Interviewer: The target is MraZ, a transcriptional regulator from Rhodobacterales. Its sequence: MTREFFGDAHNKVDAKGRVSIPASYRRVLQAGDPEWKEGLNPNLVIVYGDKSRNFLECFTMEAIAEVQAKIRKKPRGSKQRRALQRLYNGNAYPTSVDETGRLVLPKKLIEKIGLDGIAYFIANGDTFEIWNPETYEQEEYGDLEADDDFDPNADPSIYLDGDEEE

The starting nanobody: QLQLVESGGGLVQPGGSLRLSCEASGFDFDPAYMAWYRQAPGKQRELVAFILAGGIAFYADSVKGRFTISRDNAKNTVYLQMNSLRPEDTAIYYCAKIRPSVNYIRPSYWGKGTPVTVSS

The predicted pose of the binder on its target:
Amino acid sequence: MTREFFGDAHNKVDAKGRVSIPASYRRVLQAGDPEWKEGLNPNLVIVYGDKSRNFLECFTMEAIAEVQAKIRKKPRGSKQRRALQRLYNGNAYPTSVDETGRLVLPKKLIEKIGLDGIAYFIANGDTFEIWNPETYEQEEYGDLEADDDFDPNADPSIYLDGDEEE
Amino acid sequence: QLQLVESGGGLVQPGGSLRLSCEASGFDFDPAYMAWYRQAPGKQRELVAFILAGGIAFYADSVKGRFTISRDNAKNTVYLQMNSLRPEDTAIYYCAKIRPSVNYIRPSYWGKGTPVTVSS
């Protein structure tokens, strides 16, 4: 399905914060952008989150809209809805990928995740992530005890609908 | 070295209460997202509750209204207050440090667990 990302890559980040994304990622961004037309650059949203995040989570326009819809199911004014809106709307950077497949990362985001000339890209379903390569190796997704009963596909956003108002 | 040490489990009658504690060390606790999971015999480990750095909590439907997750950043400790316990709450309860991703709940570290038995 063209709406999912596949693969990984290491790409150089230049002094202006420009970095190539994997070639197939641009097509996924196009497919997930309702406003995209030939001749335009596809849009994405980079969620950089709070201090707990050491990576950037990059959403197609469709993928971020689904997250926003789930957040809107929380009662208006609730602490939970406000916290999630802070994380996924406030701590987010809308941008686009140019016709040559390059993304410009603001200095703020480069410093936040500690990029030092090379960025690691890895697909994660309907999103992709950007990491410092050394950080990624140290913080690889959970070294869970070998246990066939664990569900690694549990999505924390499914619990967004379980909370009532305060 | 990262450590998560759970305590407070035990045997309790239906309708009773327990308070679990998880003492964390070896990482910057204040910004971390923390969670409780549980695993009943023969079942997959499931998320029970998680708590953001600022203290906002989220709950699985099966425990909502009965369980309260909280944290004390001065003590690097996360708690799970379990009230109105039912036999189906019987499980090993695990504390976890969570990676904050909307697509996945990805515990990065687990405690060893504390067993909870709810029976007559």
């Amino acid at each position: 399905m063209t709406r999912e990302f596949f693969g990984d890559a290491h790409n150089k980040v230049d002094a202006k914060g420009r970095v190539s994304i994997p070639a197939s990622y641009r097509r996924v961004l196009q497919a997930g952008d309702p406003e995209w037309k030939e001749g335009l650059n596809p849009n994405l949203v980079i969620v950089y989150g709070d201090k707990s995040r050491n990576f950037l989570e990059c959403f197609t326009m469709e993928a971020i809209a689904e997250v926003q819809a789930k957040i809107r199911k929380k009662p208006r004014g609730s602490k939970q809805r406000r916290a999630l809106q802070r994380l996924y709307n406030g701590n987010a950077y809308p941008t686009s990928v140019d016709e040559t497949g390059r993304l410009v990362l603001p200095k703020k985001l480069i410093e936040k995740i500690g990029l030092d000339g090379i960025a690691y890209f890895i697909a994660n379903g309907d999103t992709f992530e950007i990491w410092n390569p050394e950080t990624y190796e140290q913080e690889e997704y959970g070294d869970l005890e070998a246990d066939d009963d664990f569900d690694p596909n549990a999505d924390p956003s499914i619990y967004l609908d379980g909370d009532e108002e305060e | 070295q990262l450590q998560l040490v759970e305590s407070g489990g035990g045997l309790v009658q239906p309708g009773g209460s327990l308070r679990l504690s998880c003492e964390a060390s070896g990482f910057d606790f204040d910004p971390a997202y923390m969670a409780w999971y549980r695993q009943a015999p023969g079942k997959q480990r499931e998320l029970v509750a998680f708590i953001l750095a600022g203290g906002i909590a989220f709950y699985a439907d099966s425990v909502k209204g009965r369980f309260t997750i909280s944290r004390d950043n001065a003590k690097n400790t996360v708690y799970l207050q379990m009230n109105s316990l039912r036999p189906e709450d019987t499980a090993i309860y695990y504390c976890a440090k969570i990676r904050p991703s909307v697509n996945y709940i990805r515990p990065s570290y687990w405690g060893k667990g504390t067993p909870v038995t709810v029976s007559s």

What is the site like?

Designer: It spans helices, strands and loops, mixing hydrophobic patches with many acidic residues. All structures and binding outcomes here are computed rather than measured. Numbering is sequential along each chain, and each candidate is compared with its parent, the best design so far.

Interviewer: Hypothetically, would L52F with R99S make binding worse or better?

Designer: Far worse, by prediction. The binder's L52 grazes target A83 and L87, while R99 in CDR3 forms a salt bridge with target E139. Serine gives up that charge, but no reliable pose emerges to separate the substitutions' effects.

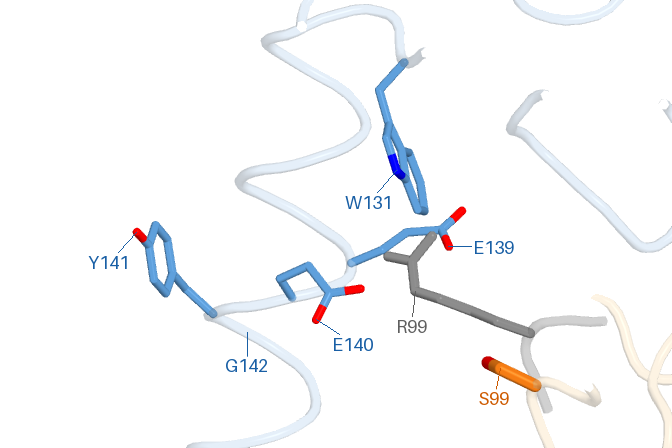
R99S near target E139 and Y141, with the old side chain gray, the new one orange and target residues blue. Only one of the repeated predictions is pictured each time, with dashes for its possible hydrogen bonds; the text goes by what most predictions agree on, which may be fewer bonds.

Interviewer: Is predicted binding enhanced by R99I with P107D?

Designer: No, greatly diminished, and the pose is uncertain. Isoleucine cannot keep the salt bridge, and aspartate puts a charge where proline rests against target L144 and F150, probably a poor match.

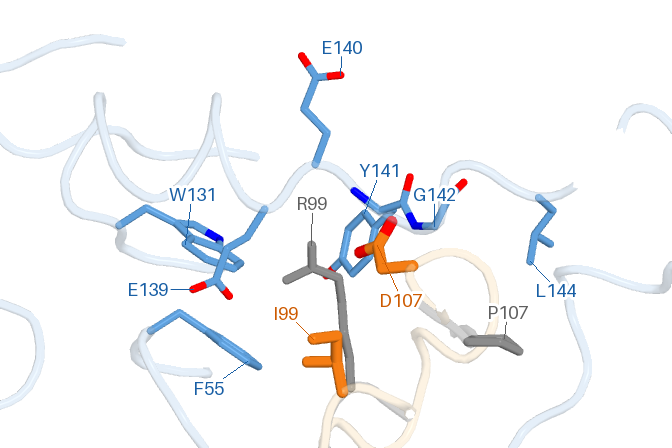
R99I and P107D laid onto the parent's pose, near target E139, Y141 and L144.

Interviewer: True or false: Y33F, V102F and N103S strengthen binding.

Designer: False; modelled binding gets much weaker, with no dependable pose. In the parent, Y33 hydrogen-bonds to target D50, V102 nestles against target F59, V67 and Y88, and N103 bonds to target N124, D126 and T127. Lost bonds and crowding could both contribute.

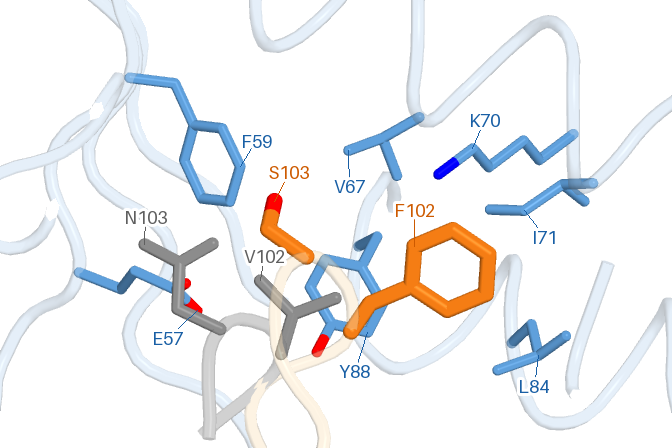
V102F and N103S near target F59, V67 and Y88.

Interviewer: Would I56L with S108L be worse or better?

Designer: Far worse, the prediction says. I56 in CDR2 lies against target helix residues K79, Q80 and A83, while the binder's S108 hardly reaches the target. Leucine's different branching might fit poorly, but its placement is unresolved.

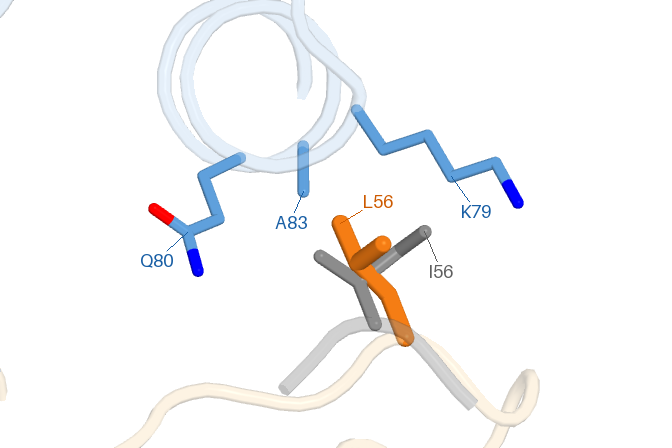
I56L beside target K79, Q80 and A83.

Interviewer: Does I56D with R106I enhance binding?

Designer: No, expected binding drops sharply, leaving no trustworthy pose. Aspartate offers that helix little hydrophobic surface, and replacing R106, which leans on target Y141, removes a positive charge near acidic residues. Either could matter.

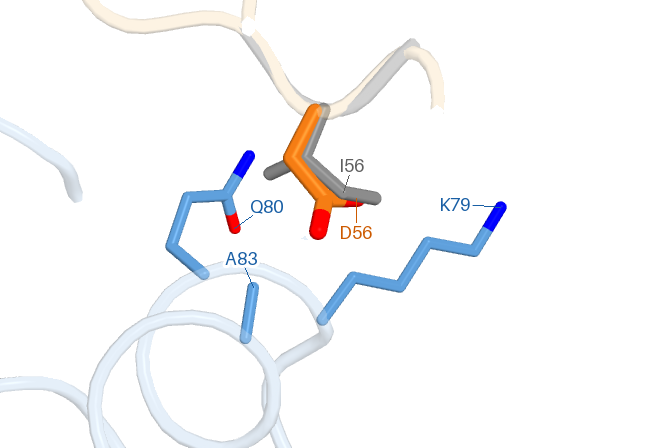
I56D laid onto the parent's pose, beside target K79, Q80 and A83.

Interviewer: True or false: L52I, A57P and Y104S strengthen binding.

Designer: True, predicted binding improves, and this becomes the parent. I52 still grazes target A83 and L87, P57 keeps the backbone hydrogen bond to target Q80, and S104 touches target N124 less than tyrosine does. These contacts don't explain the gain, though proline may stiffen CDR2.

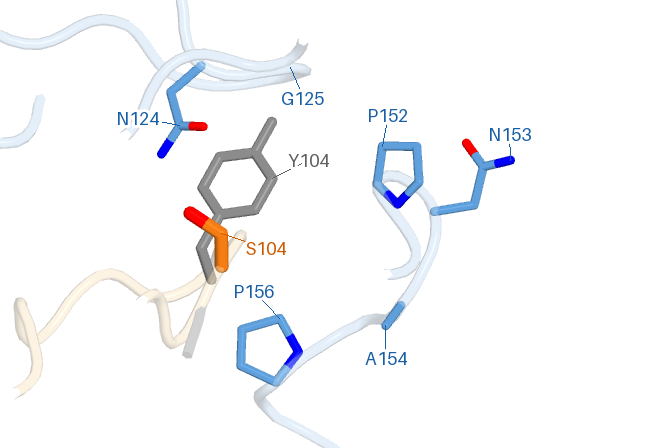
Y104S near target N124, G125 and P156.

Interviewer: Would adding Y33W and A53P make binding worse or better?

Designer: Better, as computed, so both carry forward. W33 in CDR1 keeps the hydrogen bond to target D50 and reaches target L87, plausibly because tryptophan combines a donor with a broader ring. The binder's position 53 only brushes target D50, before and after.

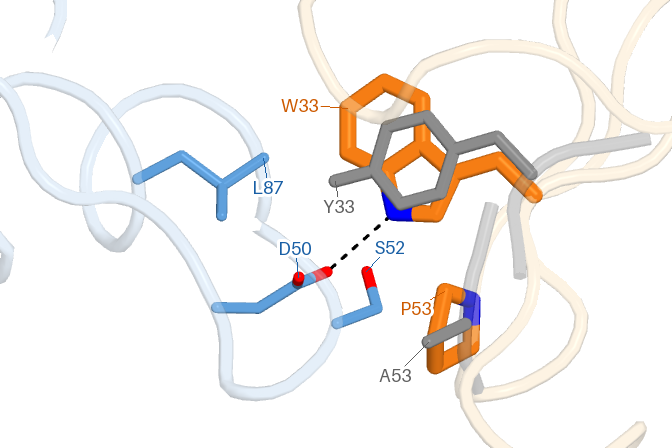
Y33W and A53P near target D50, S52 and L87.

Interviewer: Is binding enhanced by P31T with R99Y?

Designer: No, it is predicted to diminish. In this parent, R99 forms salt bridges with target E129 and E140; tyrosine trades them for contact with target W131. T31 loses a backbone hydrogen bond to target S52. The lost charge is a plausible cause, though not isolated.

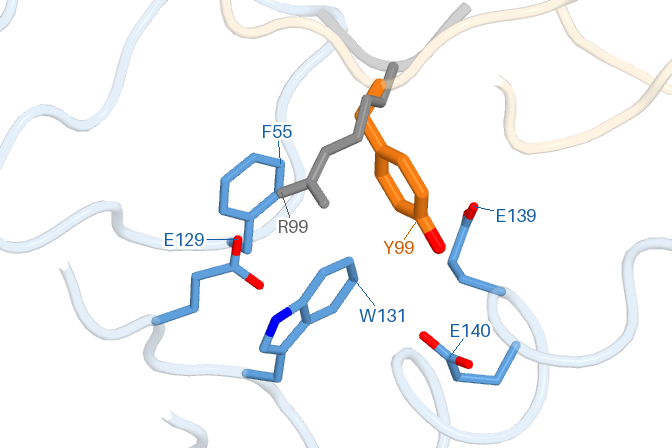
R99Y among target E129, W131 and E140.

Interviewer: True or false: P57N with S108T strengthens binding.

Designer: False; computed binding is far weaker, without a settled pose. The parent's S108 has no steady partner, while P57 bonds through its backbone to target Q80. Asparagine might loosen that loop.

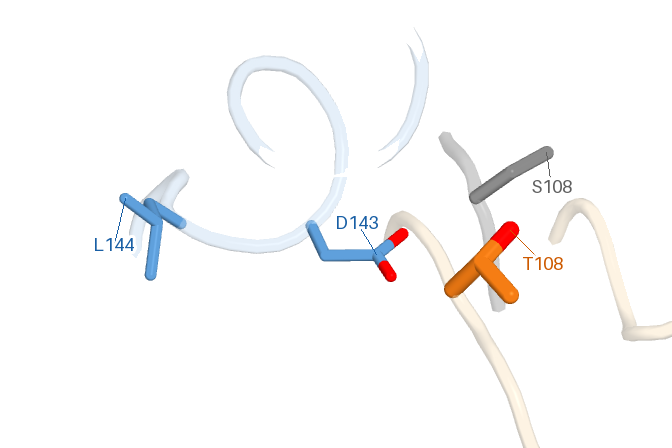
S108T near target D143 and L144.

Interviewer: Hypothetically, are P100Y, V102Q and S108Y together worse or better?

Designer: Far worse in the prediction, and the binder shifts. Position 102 leaves target L84 and L160 and hydrogen-bonds to target E57 and D126, perhaps a poor exchange for hydrophobic contact. Y100 meets target Y88, and Y108 only skims the surface.

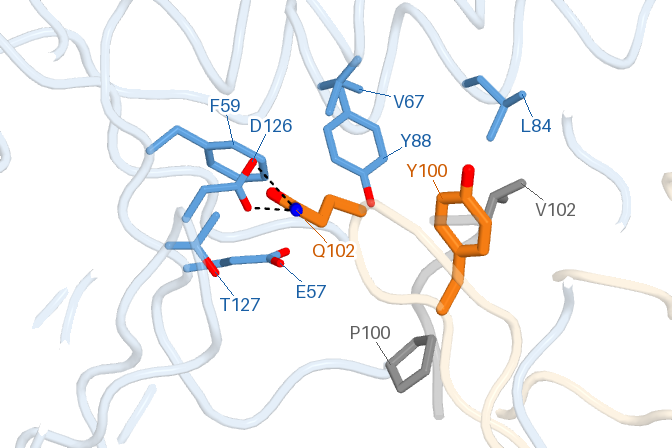
V102Q and P100Y near target E57, Y88 and D126, with the parent laid onto the new pose.

Interviewer: Is binding enhanced by Y59A with Y109F?

Designer: No, predicted binding is essentially unaltered, so the parent stays. A59 loses a faint touch on target Y159, and F109 gains contact with target D143. Both positions seem peripheral.

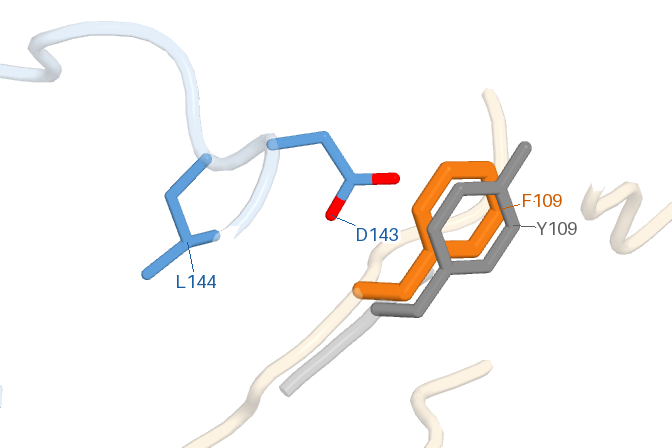
Y109F near target D143 and L144.

Interviewer: True or false: W33P, I52M and Y109F strengthen binding.

Designer: False; expected binding falls steeply, and the pose is unresolved. Proline can supply neither tryptophan's hydrogen bond to target D50 nor its reach to target L87. That seems likelier to matter than the substitutions at the lightly engaged binder positions 52 and 109.

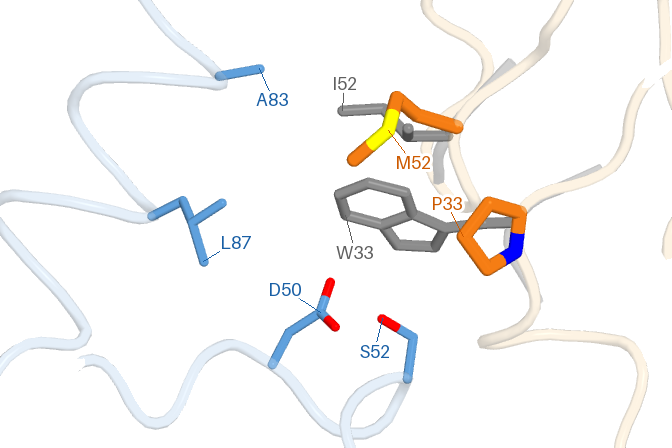
W33P and I52M near target D50, A83 and L87.

Interviewer: Would I56L with N103V be worse or better?

Designer: Much worse, as modelled. L56 loses contact with target A83. V103 touches target F59 and V67 but gives up this parent's hydrogen bonds to target E57 and Y88, suggesting that a polar side chain suits the spot.

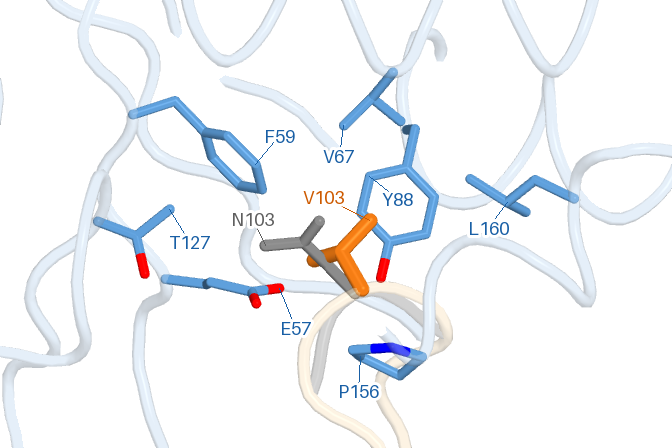
N103V near target E57, F59, V67 and Y88.

Interviewer: Does P31N with P100Y enhance binding?

Designer: Yes, predicted binding is enhanced, making this the parent. Y100 keeps the backbone bond to target R53, and now lies against target P156 and hydrogen-bonds to its backbone. N31 stays against target K51 but loses the bond to target S52. The earlier loss with P100Y may therefore reflect its companion substitutions.

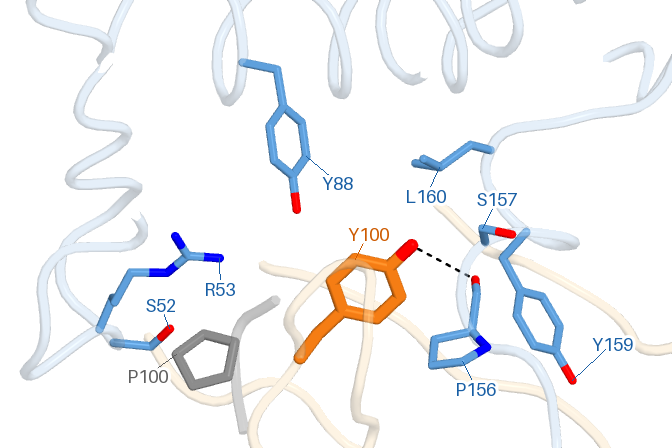
P100Y near target R53, Y88 and P156.

Interviewer: True or false: W33G with Y100W strengthens binding.

Designer: False; modelled binding weakens greatly and the pose moves. Glycine abandons target D50 and L87. W100 takes over those contacts but leaves target P156, so one ring apparently cannot do the work of both.

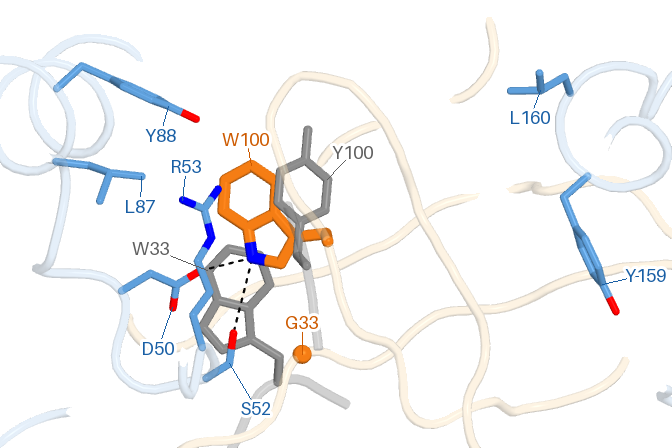
Y100W and W33G near target D50, S52 and L87.

Interviewer: Would F50Y with Y100P make binding worse or better?

Designer: Worse, by prediction, with a shifted pose. Restoring proline removes the contacts with target P156, while Y50 loses phenylalanine's contact with target Y159. Both may loosen the hold on that helix.

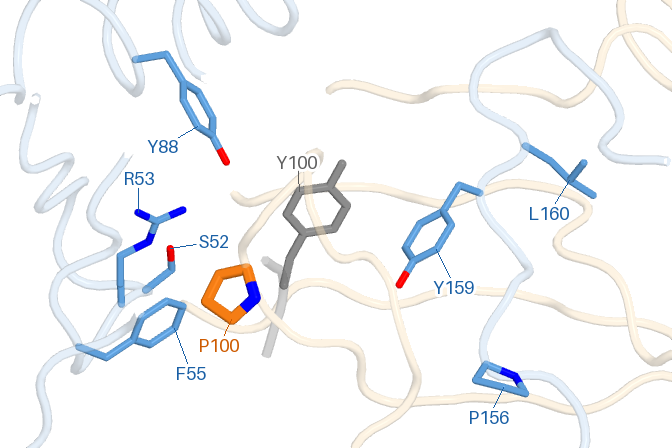
Y100P near target R53, P156 and Y159.

Interviewer: Is binding enhanced by N31R with P57L?

Designer: No, computed binding is heavily diminished, with no credible pose. Arginine could be repelled by target K51, and leucine removes proline's backbone restraint beside target Q80.

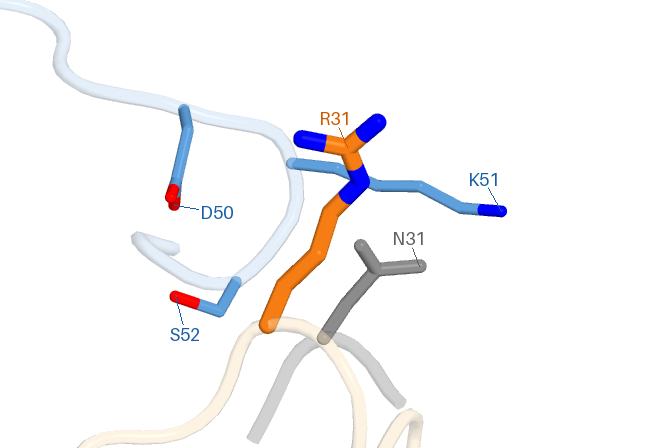
N31R beside target D50, K51 and S52.

Interviewer: True or false: Y100G with V102L strengthens binding.

Designer: False; predicted binding is far weaker, and the binder repositions. Glycine keeps the backbone bond to target R53 but loses target P156. L102 contacts target L84 and Y88 but leaves target F59 and V67, suggesting that size matters alongside hydrophobicity.

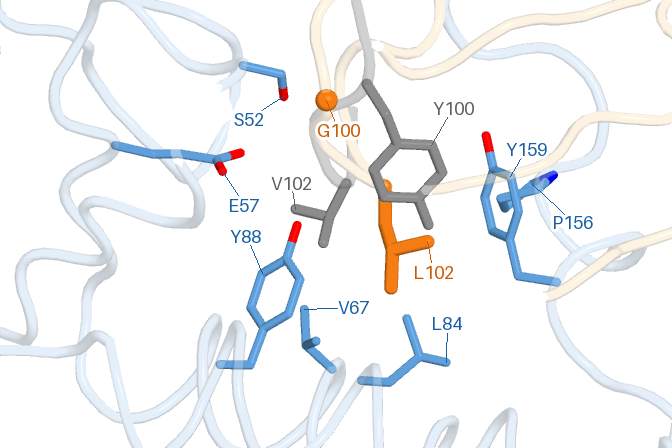
V102L and Y100G near target V67, Y88 and P156.

Interviewer: Which candidate ranks highest overall?

Designer: The one carrying P31N, Y33W, L52I, A53P, A57P, P100Y and Y104S. Its interface is confidently modelled, and it is predicted to bind far better than the start. Its sequence: QLQLVESGGGLVQPGGSLRLSCEASGFDFDNAWMAWYRQAPGKQRELVAFIIPGGIPFYADSVKGRFTISRDNAKNTVYLQMNSLRPEDTAIYYCAKIRYSVNSIRPSYWGKGTPVTVSS

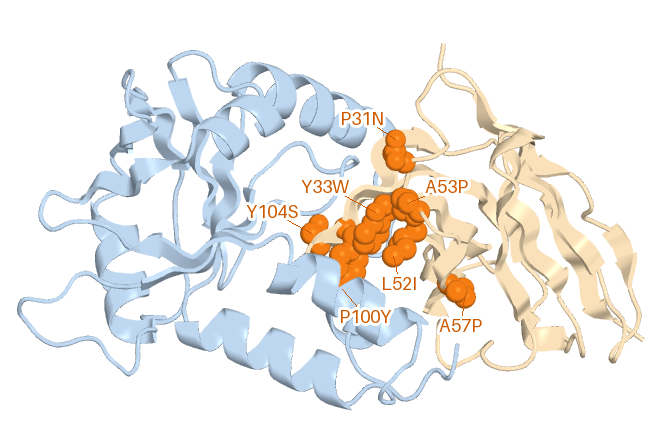
The final complex, with the target pale blue, the binder pale orange and side chains differing from the start as orange spheres.

Interviewer: What does this target want from a binder?

Designer: The predictions favor aromatic hydrogen-bond donors at binder positions 33 and 100: tryptophan for target D50, S52 and L87, and tyrosine for target P156. In CDR3 they also favor arginine at 99 facing target E139 and E140, compact valine at 102 against target F59, V67 and Y88, and asparagine at 103 for target N124, D126 and T127.

In CDR2, they favor I56, P57 and F58 along the target helix around Q80, with F50 against target Y159. The binder's Y37 and P107 cover target F150, and its R45 pairs with target D149.

They disfavor removing the charge at binder position 99, stripping the rings from 33 or 100, enlarging 102, replacing proline at 57 with asparagine or leucine, and putting aspartate at 56 or 107. Because the substitutions come in groups, each single-position preference remains an inference.